Substitutions in a nanobody against a Streptomycetaceae oxidoreductase

A protein surface made of β-strands and short loops poses a mixed chemical problem. Exposed backbone needs hydrogen-bond partners, hydrophobic side chains need cover, and charged groups are costly to take out of water. The site studied here, on an oxidoreductase from Streptomycetaceae (possibly a single domain of it), presented all of these together. Every structure below was a model, and every gain, loss or lack of change in binding was computed rather than measured.

Target sequence: MDHVACRGGENFLKVWSHSGGRDSVDCYANRGRTNFGGWWVDRISTGNNDLIYYDENGDSVKIERWHDITFPNRPPKVSTIEIL

Starting nanobody sequence: QVQLVESGGGLVQAGGSLRLSCAASGRTDSDHFMGWFRQAQGKEREFVATIRWSYGSPYYTNSVKGRFTISRDDATNTVYLQMNSLKPEDTAIYYCAATESRVIITLSREESYDYWGQGTQVTVSS

Predicted starting complex, target first:
Amino acid sequence: MDHVACRGGENFLKVWSHSGGRDSVDCYANRGRTNFGGWWVDRISTGNNDLIYYDENGDSVKIERWHDITFPNRPPKVSTIEIL
Amino acid sequence: QVQLVESGGGLVQAGGSLRLSCAASGRTDSDHFMGWFRQAQGKEREFVATIRWSYGSPYYTNSVKGRFTISRDDATNTVYLQMNSLKPEDTAIYYCAATESRVIITLSREESYDYWGQGTQVTVSS
């Protein structure tokens, strides 16, 4: 799983998150798993990737490729992400 | 319509092993999950393990990691739960469950599962 530049990457997994008053947008490609550090996730665009994210409540959540999901009220606090 | 039939439950001494099977019949979607929940007497039904059918990727509740292994056999549409190092606390009715394909699936929540078996009893004696 590779952390990549977001430019021109509609195929990439794209994650909008925040922590401690800071916002971040991160893009990923290729199968694998990586620590996400417990940031609050506001939006996910899966691109050409099936995603599992692991939240700090112990839930594992699958989001299918080619979807754009927003978490307006209760963003999950995500410890780990995995492209399948 | 999917039908799920569990087998392999029984009585076993603590420290022993059991293998549960769940055979699915009917049409299955290519990107569904199939797995196990359990319910001890007087308690709510809880998640044990599930496997993503397309890739065979397994997911476990913390209390069974390292002791239980979920696997699948695509040729027979069957999921297995190998339960090792069994403890009296593992005593429960074990239910097989399967999802339909959906954009978002919370794997540990029983509300995510559309199809359920009748259950098979596992009893672990001290």

Residues are numbered sequentially along each chain, without an antibody numbering scheme. In the starting model, the binder's CDR3 ran alongside a target strand, with V103, I105 and L107 making backbone hydrogen bonds to the target's E64, K62 and S60. CDR1 and CDR2 added side-chain contacts nearby. Each variant was made from, and compared with, the best design so far, called the working design. All substitutions were in the binder.

Variant 1. Changing I to M at position 105 and S to R at position 108, both in CDR3, was predicted to diminish binding sharply. I105 had packed against the target's K62, and S108 had hydrogen-bonded to its D59. Arginine can pair with aspartate, but it is far longer than serine and may not have fitted. No reliable complex emerged to show which substitution was responsible.

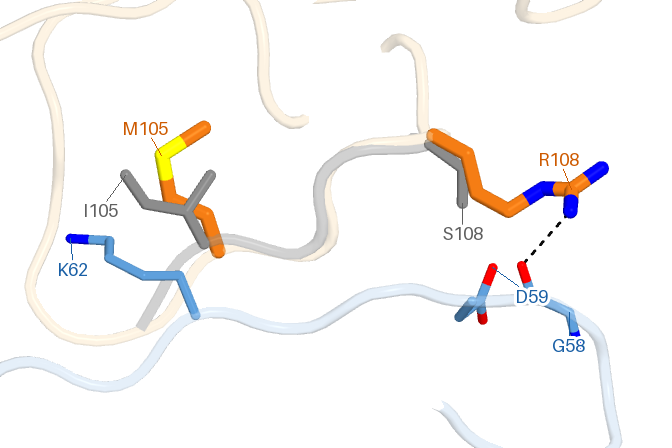
I to M at position 105 and S to R at position 108 near target G58, D59 and K62, with old side chains gray, new ones orange and target residues blue. Each close-up shows one of several predicted models, with close polar atoms joined by dashes; the text counts only contacts that most of the models share.

Variant 2. With R to G at position 102, predicted affinity was much lower. This CDR3 arginine had made a hydrogen bond involving backbone with the target's K62, and the variant had no dependable placement. Glycine allows extra backbone freedom, which might have unsettled the loop in this particular design.

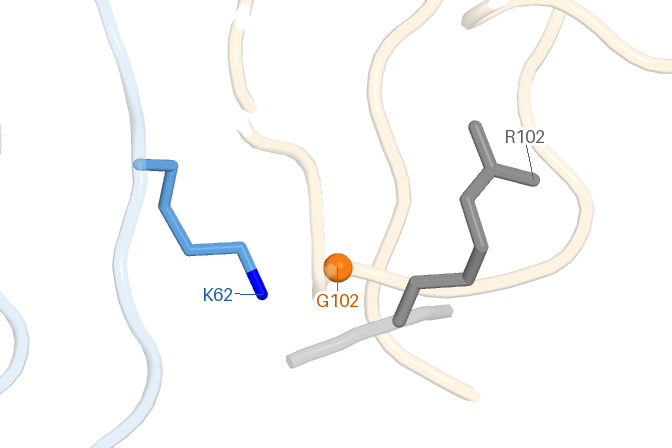
R to G at position 102, overlaid on the earlier pose beside target K62.

Variant 3. Combining D to Y at position 31, F to L at position 33 and Y to R at position 59 made the modelled interaction far weaker. In CDR1, D31 had sat near the like-charged target D50, and F33 had rested on target K62. In CDR2, Y59 had packed against target I52 and Y54. Losing both aromatic rings may have outweighed any relief of repulsion, though the model was too uncertain to tell.

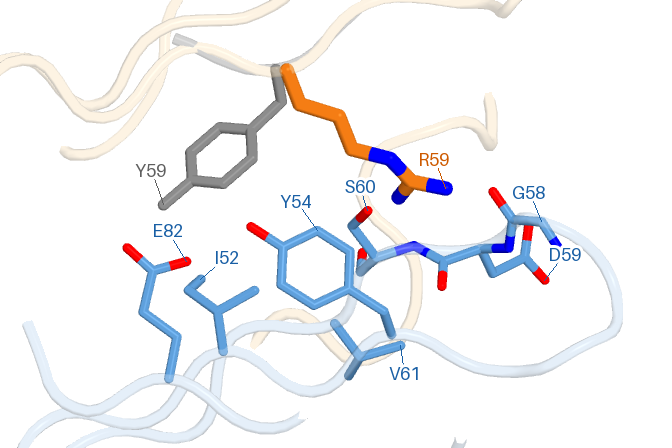
Y to R at position 59, overlaid on the earlier pose among target I52, Y54, D59 and E82.

Variant 4. A variant with I to Y at position 104 and S to T at position 108 was predicted to bind much worse. I104 had lain against the target's hydrophobic I63 and I69, where tyrosine would bring a bulky ring. Threonine kept a hydroxyl for target D59 but added a methyl branch. Either could have caused crowding, and no trustworthy arrangement was found.

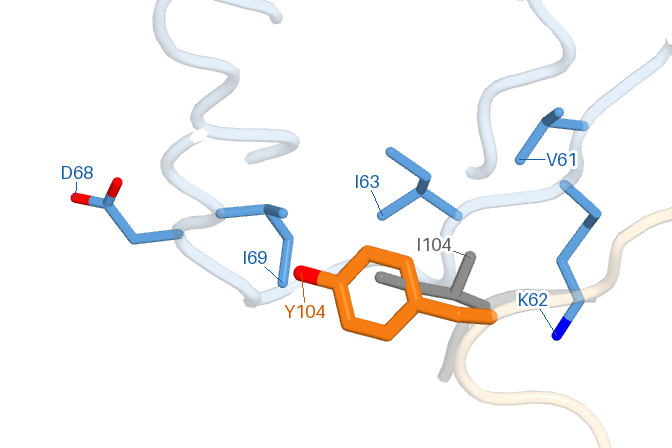
I to Y at position 104, overlaid on the earlier pose near target V61, I63 and I69.

Variant 5. On its own, S to N at position 108 was predicted to impair binding severely. Serine had hydrogen-bonded to the target's D59, which asparagine can also do in principle. The variant could not be placed with confidence, so contacts offered no explanation.

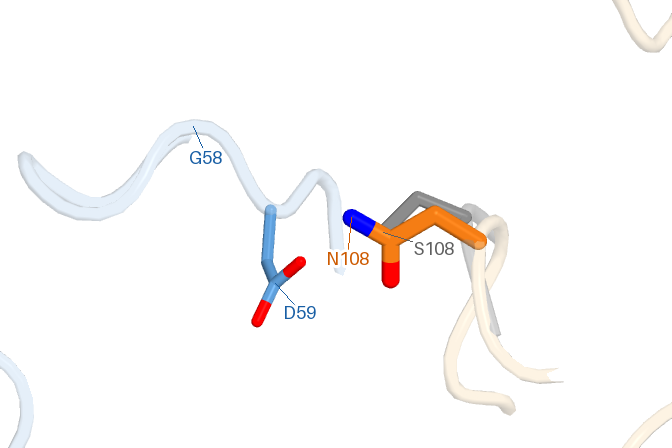
S to N at position 108, overlaid on the earlier pose beside target G58 and D59.

Variant 6. Predicted affinity was far lower after D to Q at position 31 and I to L at position 104, and the model settled on no clear complex. Glutamine removed the negative charge near target D50, while leucine moved the branch point of the side chain that had touched target I63 and I69. Shape may have mattered at position 104, but the two effects were not separated.

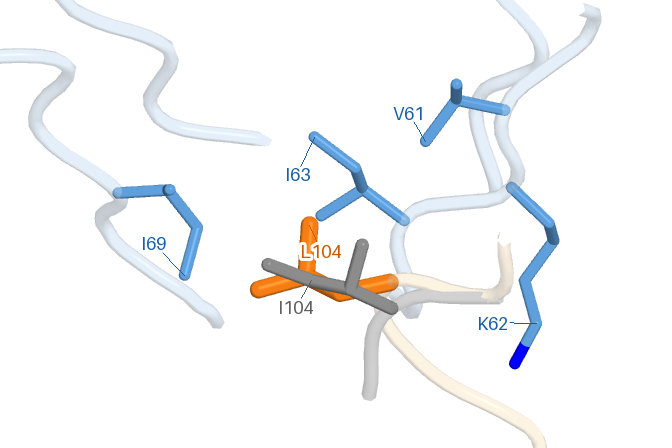
I to L at position 104, overlaid on the earlier pose near target V61, I63 and I69.

Variant 7. Together, Y to W at position 59, T to I at position 106 and S to N at position 108 were predicted to boost binding. Tryptophan kept tyrosine's packing on target I52 and Y54, reached L84 and added a hydrogen bond to Y54. I106 touched target D59 and V61 as threonine had, offering the valine a more hydrophobic partner. N108 kept the hydrogen bond to target D59, packed against it and also bonded to the backbone of G58 and S60. Since asparagine alone had fared badly, its value seemed to depend on its companions, and no single substitution could be credited. This became the working design.

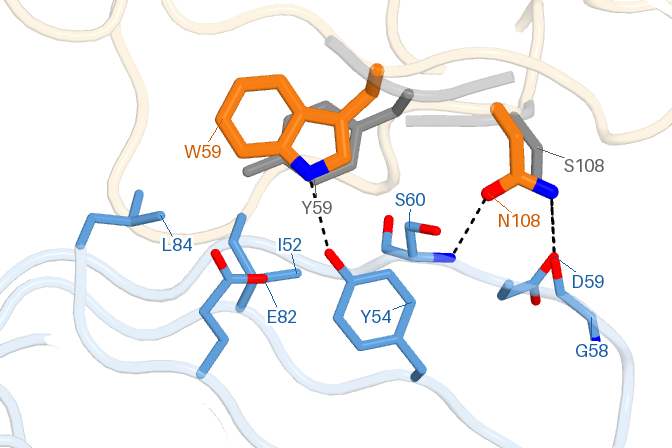
Y to W at position 59 and S to N at position 108, with target I52, Y54, G58, D59, S60 and L84.

Variant 8. The modelled interaction got much weaker with L to R at position 107, N to P at position 108 and R to G at position 109, leaving no credible pose. L107 had packed on target S60, N108 had bonded around target D59, and R109 had formed a salt bridge with that aspartate. Proline cannot donate hydrogen bonds and glycine has no charged side chain, so this end of CDR3 probably lost much of its grip.

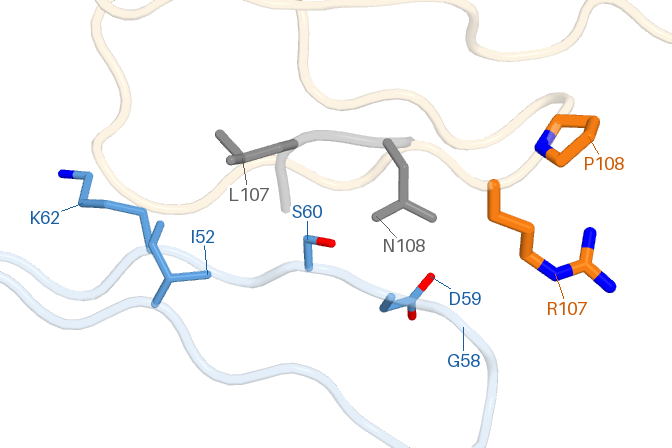
L to R at position 107 and N to P at position 108, overlaid on the earlier pose near target G58, D59, S60 and K62.

Variant 9. Introducing D to E at position 31, I to A at position 105 and I to V at position 106 was predicted to diminish binding greatly. Glutamate kept the negative charge near target D50. The other substitutions trimmed side chains that had lain against target K62, D59 and V61. Reduced packing was a plausible cause, but there was no reliable structure to confirm it.

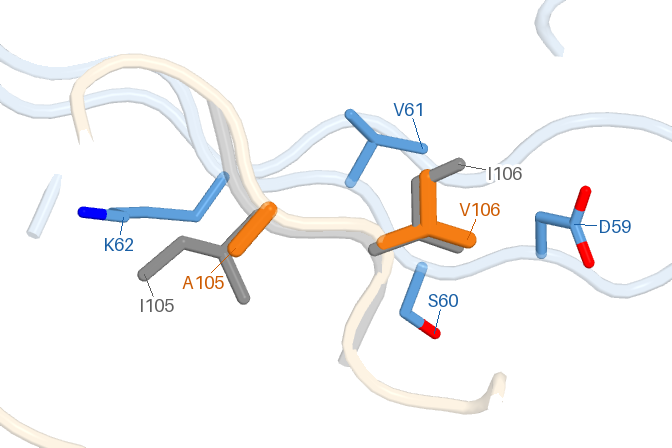
I to A at position 105 and I to V at position 106, beside target D59, S60, V61 and K62.

Variant 10. With W to M at position 59, V to P at position 103 and I to T at position 106, the nanobody was predicted to bind worse. It also adopted a different pose. M59 touched target F71 instead of the I52, Y54 and L84 patch, and T106 moved to target K62 and E64. V103 had packed on target H67 and paired with the E64 backbone, whereas P103 hydrogen-bonded to S60. Proline lacks a backbone NH, which may have helped to disrupt the original strand pairing.

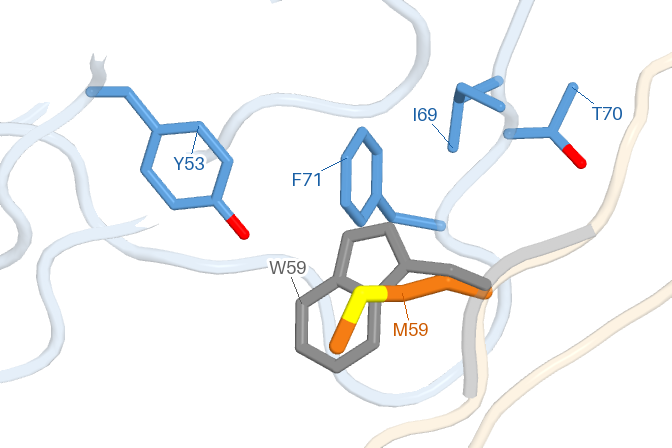
W to M at position 59, with the old binder overlaid on the new pose near target Y53, I69, T70 and F71.

Variant 11. Substituting R to P at position 52, I to N at position 104 and L to I at position 107 gave a far lower predicted affinity and no dependable complex. R52, in CDR2, had formed a salt bridge with target D50 and packed on L84. Proline may have distorted that loop, asparagine offered a polar group to target I63 and I69, and isoleucine altered the shape facing target S60. Their separate costs remained unknown.

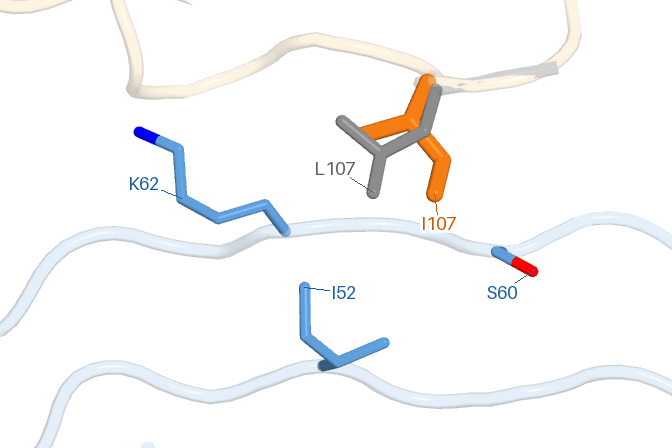
L to I at position 107, overlaid on the earlier pose near target I52, S60 and K62.

Variant 12. Tested in the current working design, R to G at position 102 left predicted binding about the same. The hydrogen bond to target K62 gave way to slight contact with K62 and E64, and the binder's R52 now lay near the like-charged K62. The contrast with variant 2 suggested that the substitutions from variant 7 had made the arginine dispensable. The glycine was not carried forward.

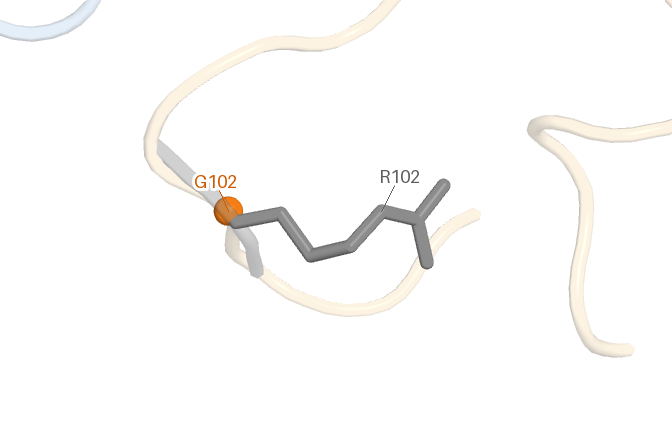
R to G at position 102, with no target residue close enough to be drawn.

Variant 13. Changing S to R at position 54, in CDR2, was predicted to improve binding. Neither side chain made a steady contact with the target, so contacts did not explain the gain. Longer-range attraction to the site's acidic residues, or an effect on loop shape, was possible. R54 joined the working design.

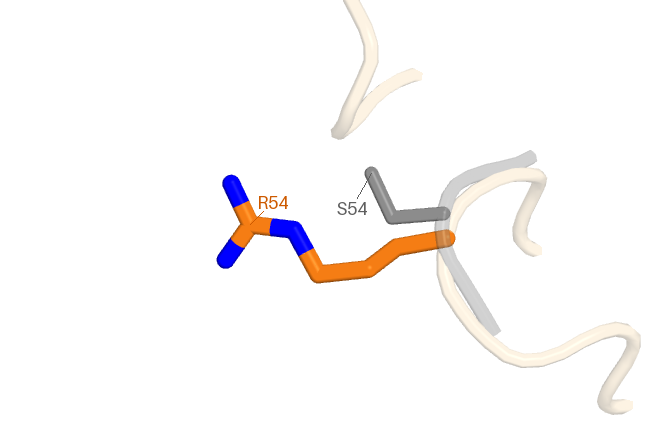
S to R at position 54, with no target residue near enough to appear.

Variant 14. The modelled interaction got weaker with I to V at position 105, and isoleucine was retained. Both residues made the same backbone hydrogen bond with target K62, leaving the difference unexplained by contacts. Isoleucine's extra carbon may have helped to support the loop.

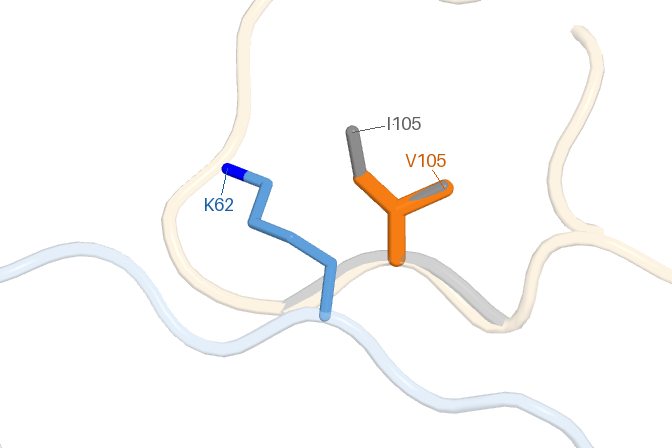
I to V at position 105, beside target K62.

Variant 15. Pairing I to D at position 105 with N to R at position 108 was predicted to impair binding heavily. I105 had paired with the backbone of target K62, and N108 had bonded to target D59 and the S60 backbone. The new charges looked complementary to K62 and D59, yet no convincing complex formed. Aspartate favors strands poorly and arginine may have been too long, which could have outweighed any attraction.

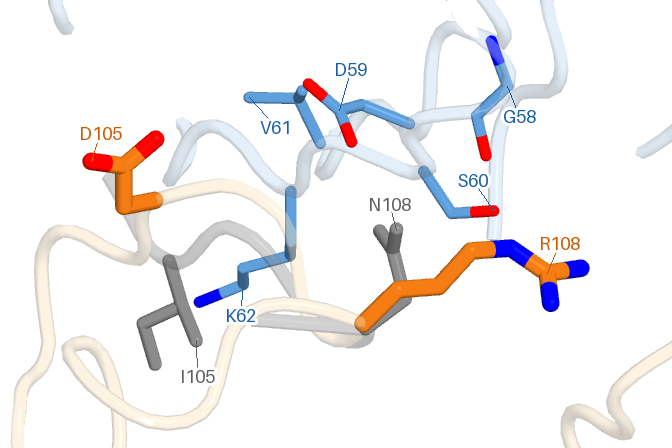
I to D at position 105 and N to R at position 108, overlaid on the earlier pose near target D59, S60 and K62.

Variant 16. A variant carrying I to R at position 104 and I to N at position 106 was predicted to bind far worse, with its placement unresolved. These isoleucines had covered target I63, I69 and V61, with I106 also touching D59. Charged and polar replacements probably suited that largely hydrophobic surface poorly.

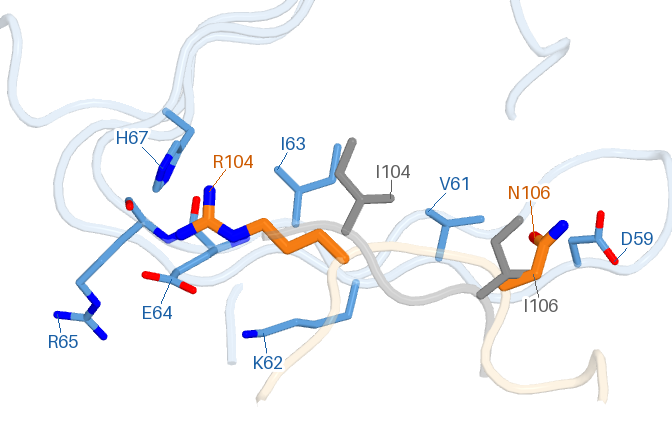
I to R at position 104 and I to N at position 106, overlaid on the earlier pose near target D59, V61, I63 and H67.

Variant 17. With R to Y at position 52 and S to Q at position 57, both in CDR2, predicted affinity was higher. R52 had formed a salt bridge with target D50 but also sat near the positive K62. Tyrosine gave up both charge interactions, packed on K62 and kept contact with L84. Q57 hydrogen-bonded to target E82, where serine had made no steady contact. Elsewhere, the binder's Y55 gained packing on target L84, I104 lost contact with target I63, and D31 came near the like-charged target E64. Less repulsion and new contacts may together have repaid the lost salt bridge. Both substitutions entered the working design.

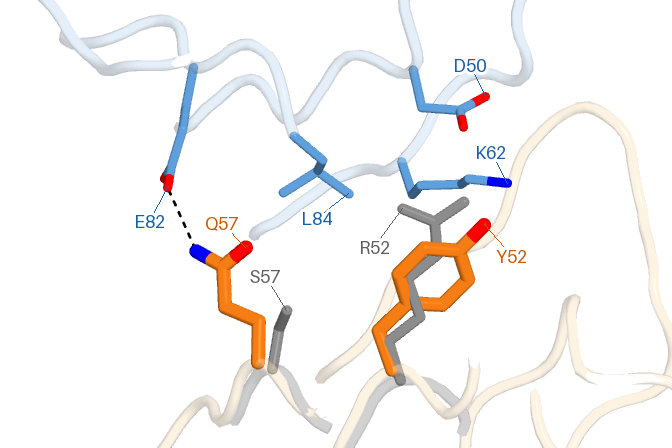
R to Y at position 52 and S to Q at position 57, with target D50, K62, E82 and L84.

Variant 18. Making D to S at position 29, H to R at position 32 and R to G at position 102 was predicted to diminish binding, so the working design stood. The two CDR1 positions had no steady target contact before or after, and position 102 only grazed target E64. However, the binder's D31 lost its salt bridge with target K62, along with its proximity to E64. The neighboring substitutions may have shifted CDR1, though a cost from glycine could not be excluded.

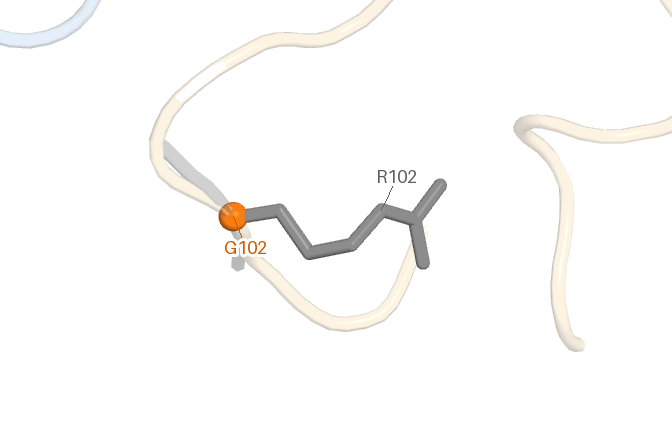
R to G at position 102, shown without target residues because none lay close enough.

The best design overall was variant 17, which carried Y52, R54, Q57, W59, I106 and N108. It was predicted to bind far better than the starting nanobody, and its interface was modelled with confidence.

Final nanobody sequence: QVQLVESGGGLVQAGGSLRLSCAASGRTDSDHFMGWFRQAQGKEREFVATIYWRYGQPWYTNSVKGRFTISRDDATNTVYLQMNSLKPEDTAIYYCAATESRVIIILNREESYDYWGQGTQVTVSS

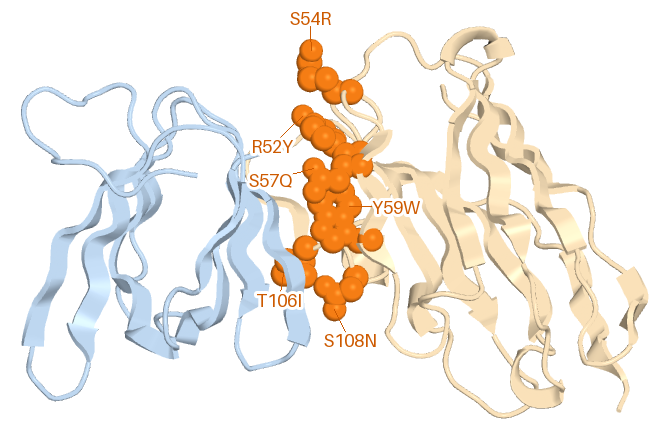
The whole final complex, with the target pale blue, the binder pale orange and side chains that differ from the start as orange spheres.

For this target, the predictions favored a CDR3 that paired as a strand, with binder positions 103, 105 and 107 bonding to the backbone of target E64, K62 and S60. Hydrophobic side chains suited this stretch: valine at 103 against target H67, isoleucine at 104 against I69, isoleucine at 106 against V61, and leucine at 107 against S60. At 105, isoleucine was preferred even to valine. Target D59 was well served by arginine at 109 and a compact amide at 108, although that amide was favorable only alongside W59 and I106.

Beyond CDR3, the predictions favored aromatic cover, with binder W59 over target I52, Y54 and L84, Y52 and Y55 against L84, and F33 and Y52 against K62. Binder D31 supplied a negative partner for target K62, Q57 reached target E82, and R54 helped without a steady contact. The patterns to avoid, inferred mostly from combined substitutions, were proline in the contacting loops, smaller or polar residues at positions 104 to 106, and charges placed in the paired strand simply because an opposite charge lay nearby.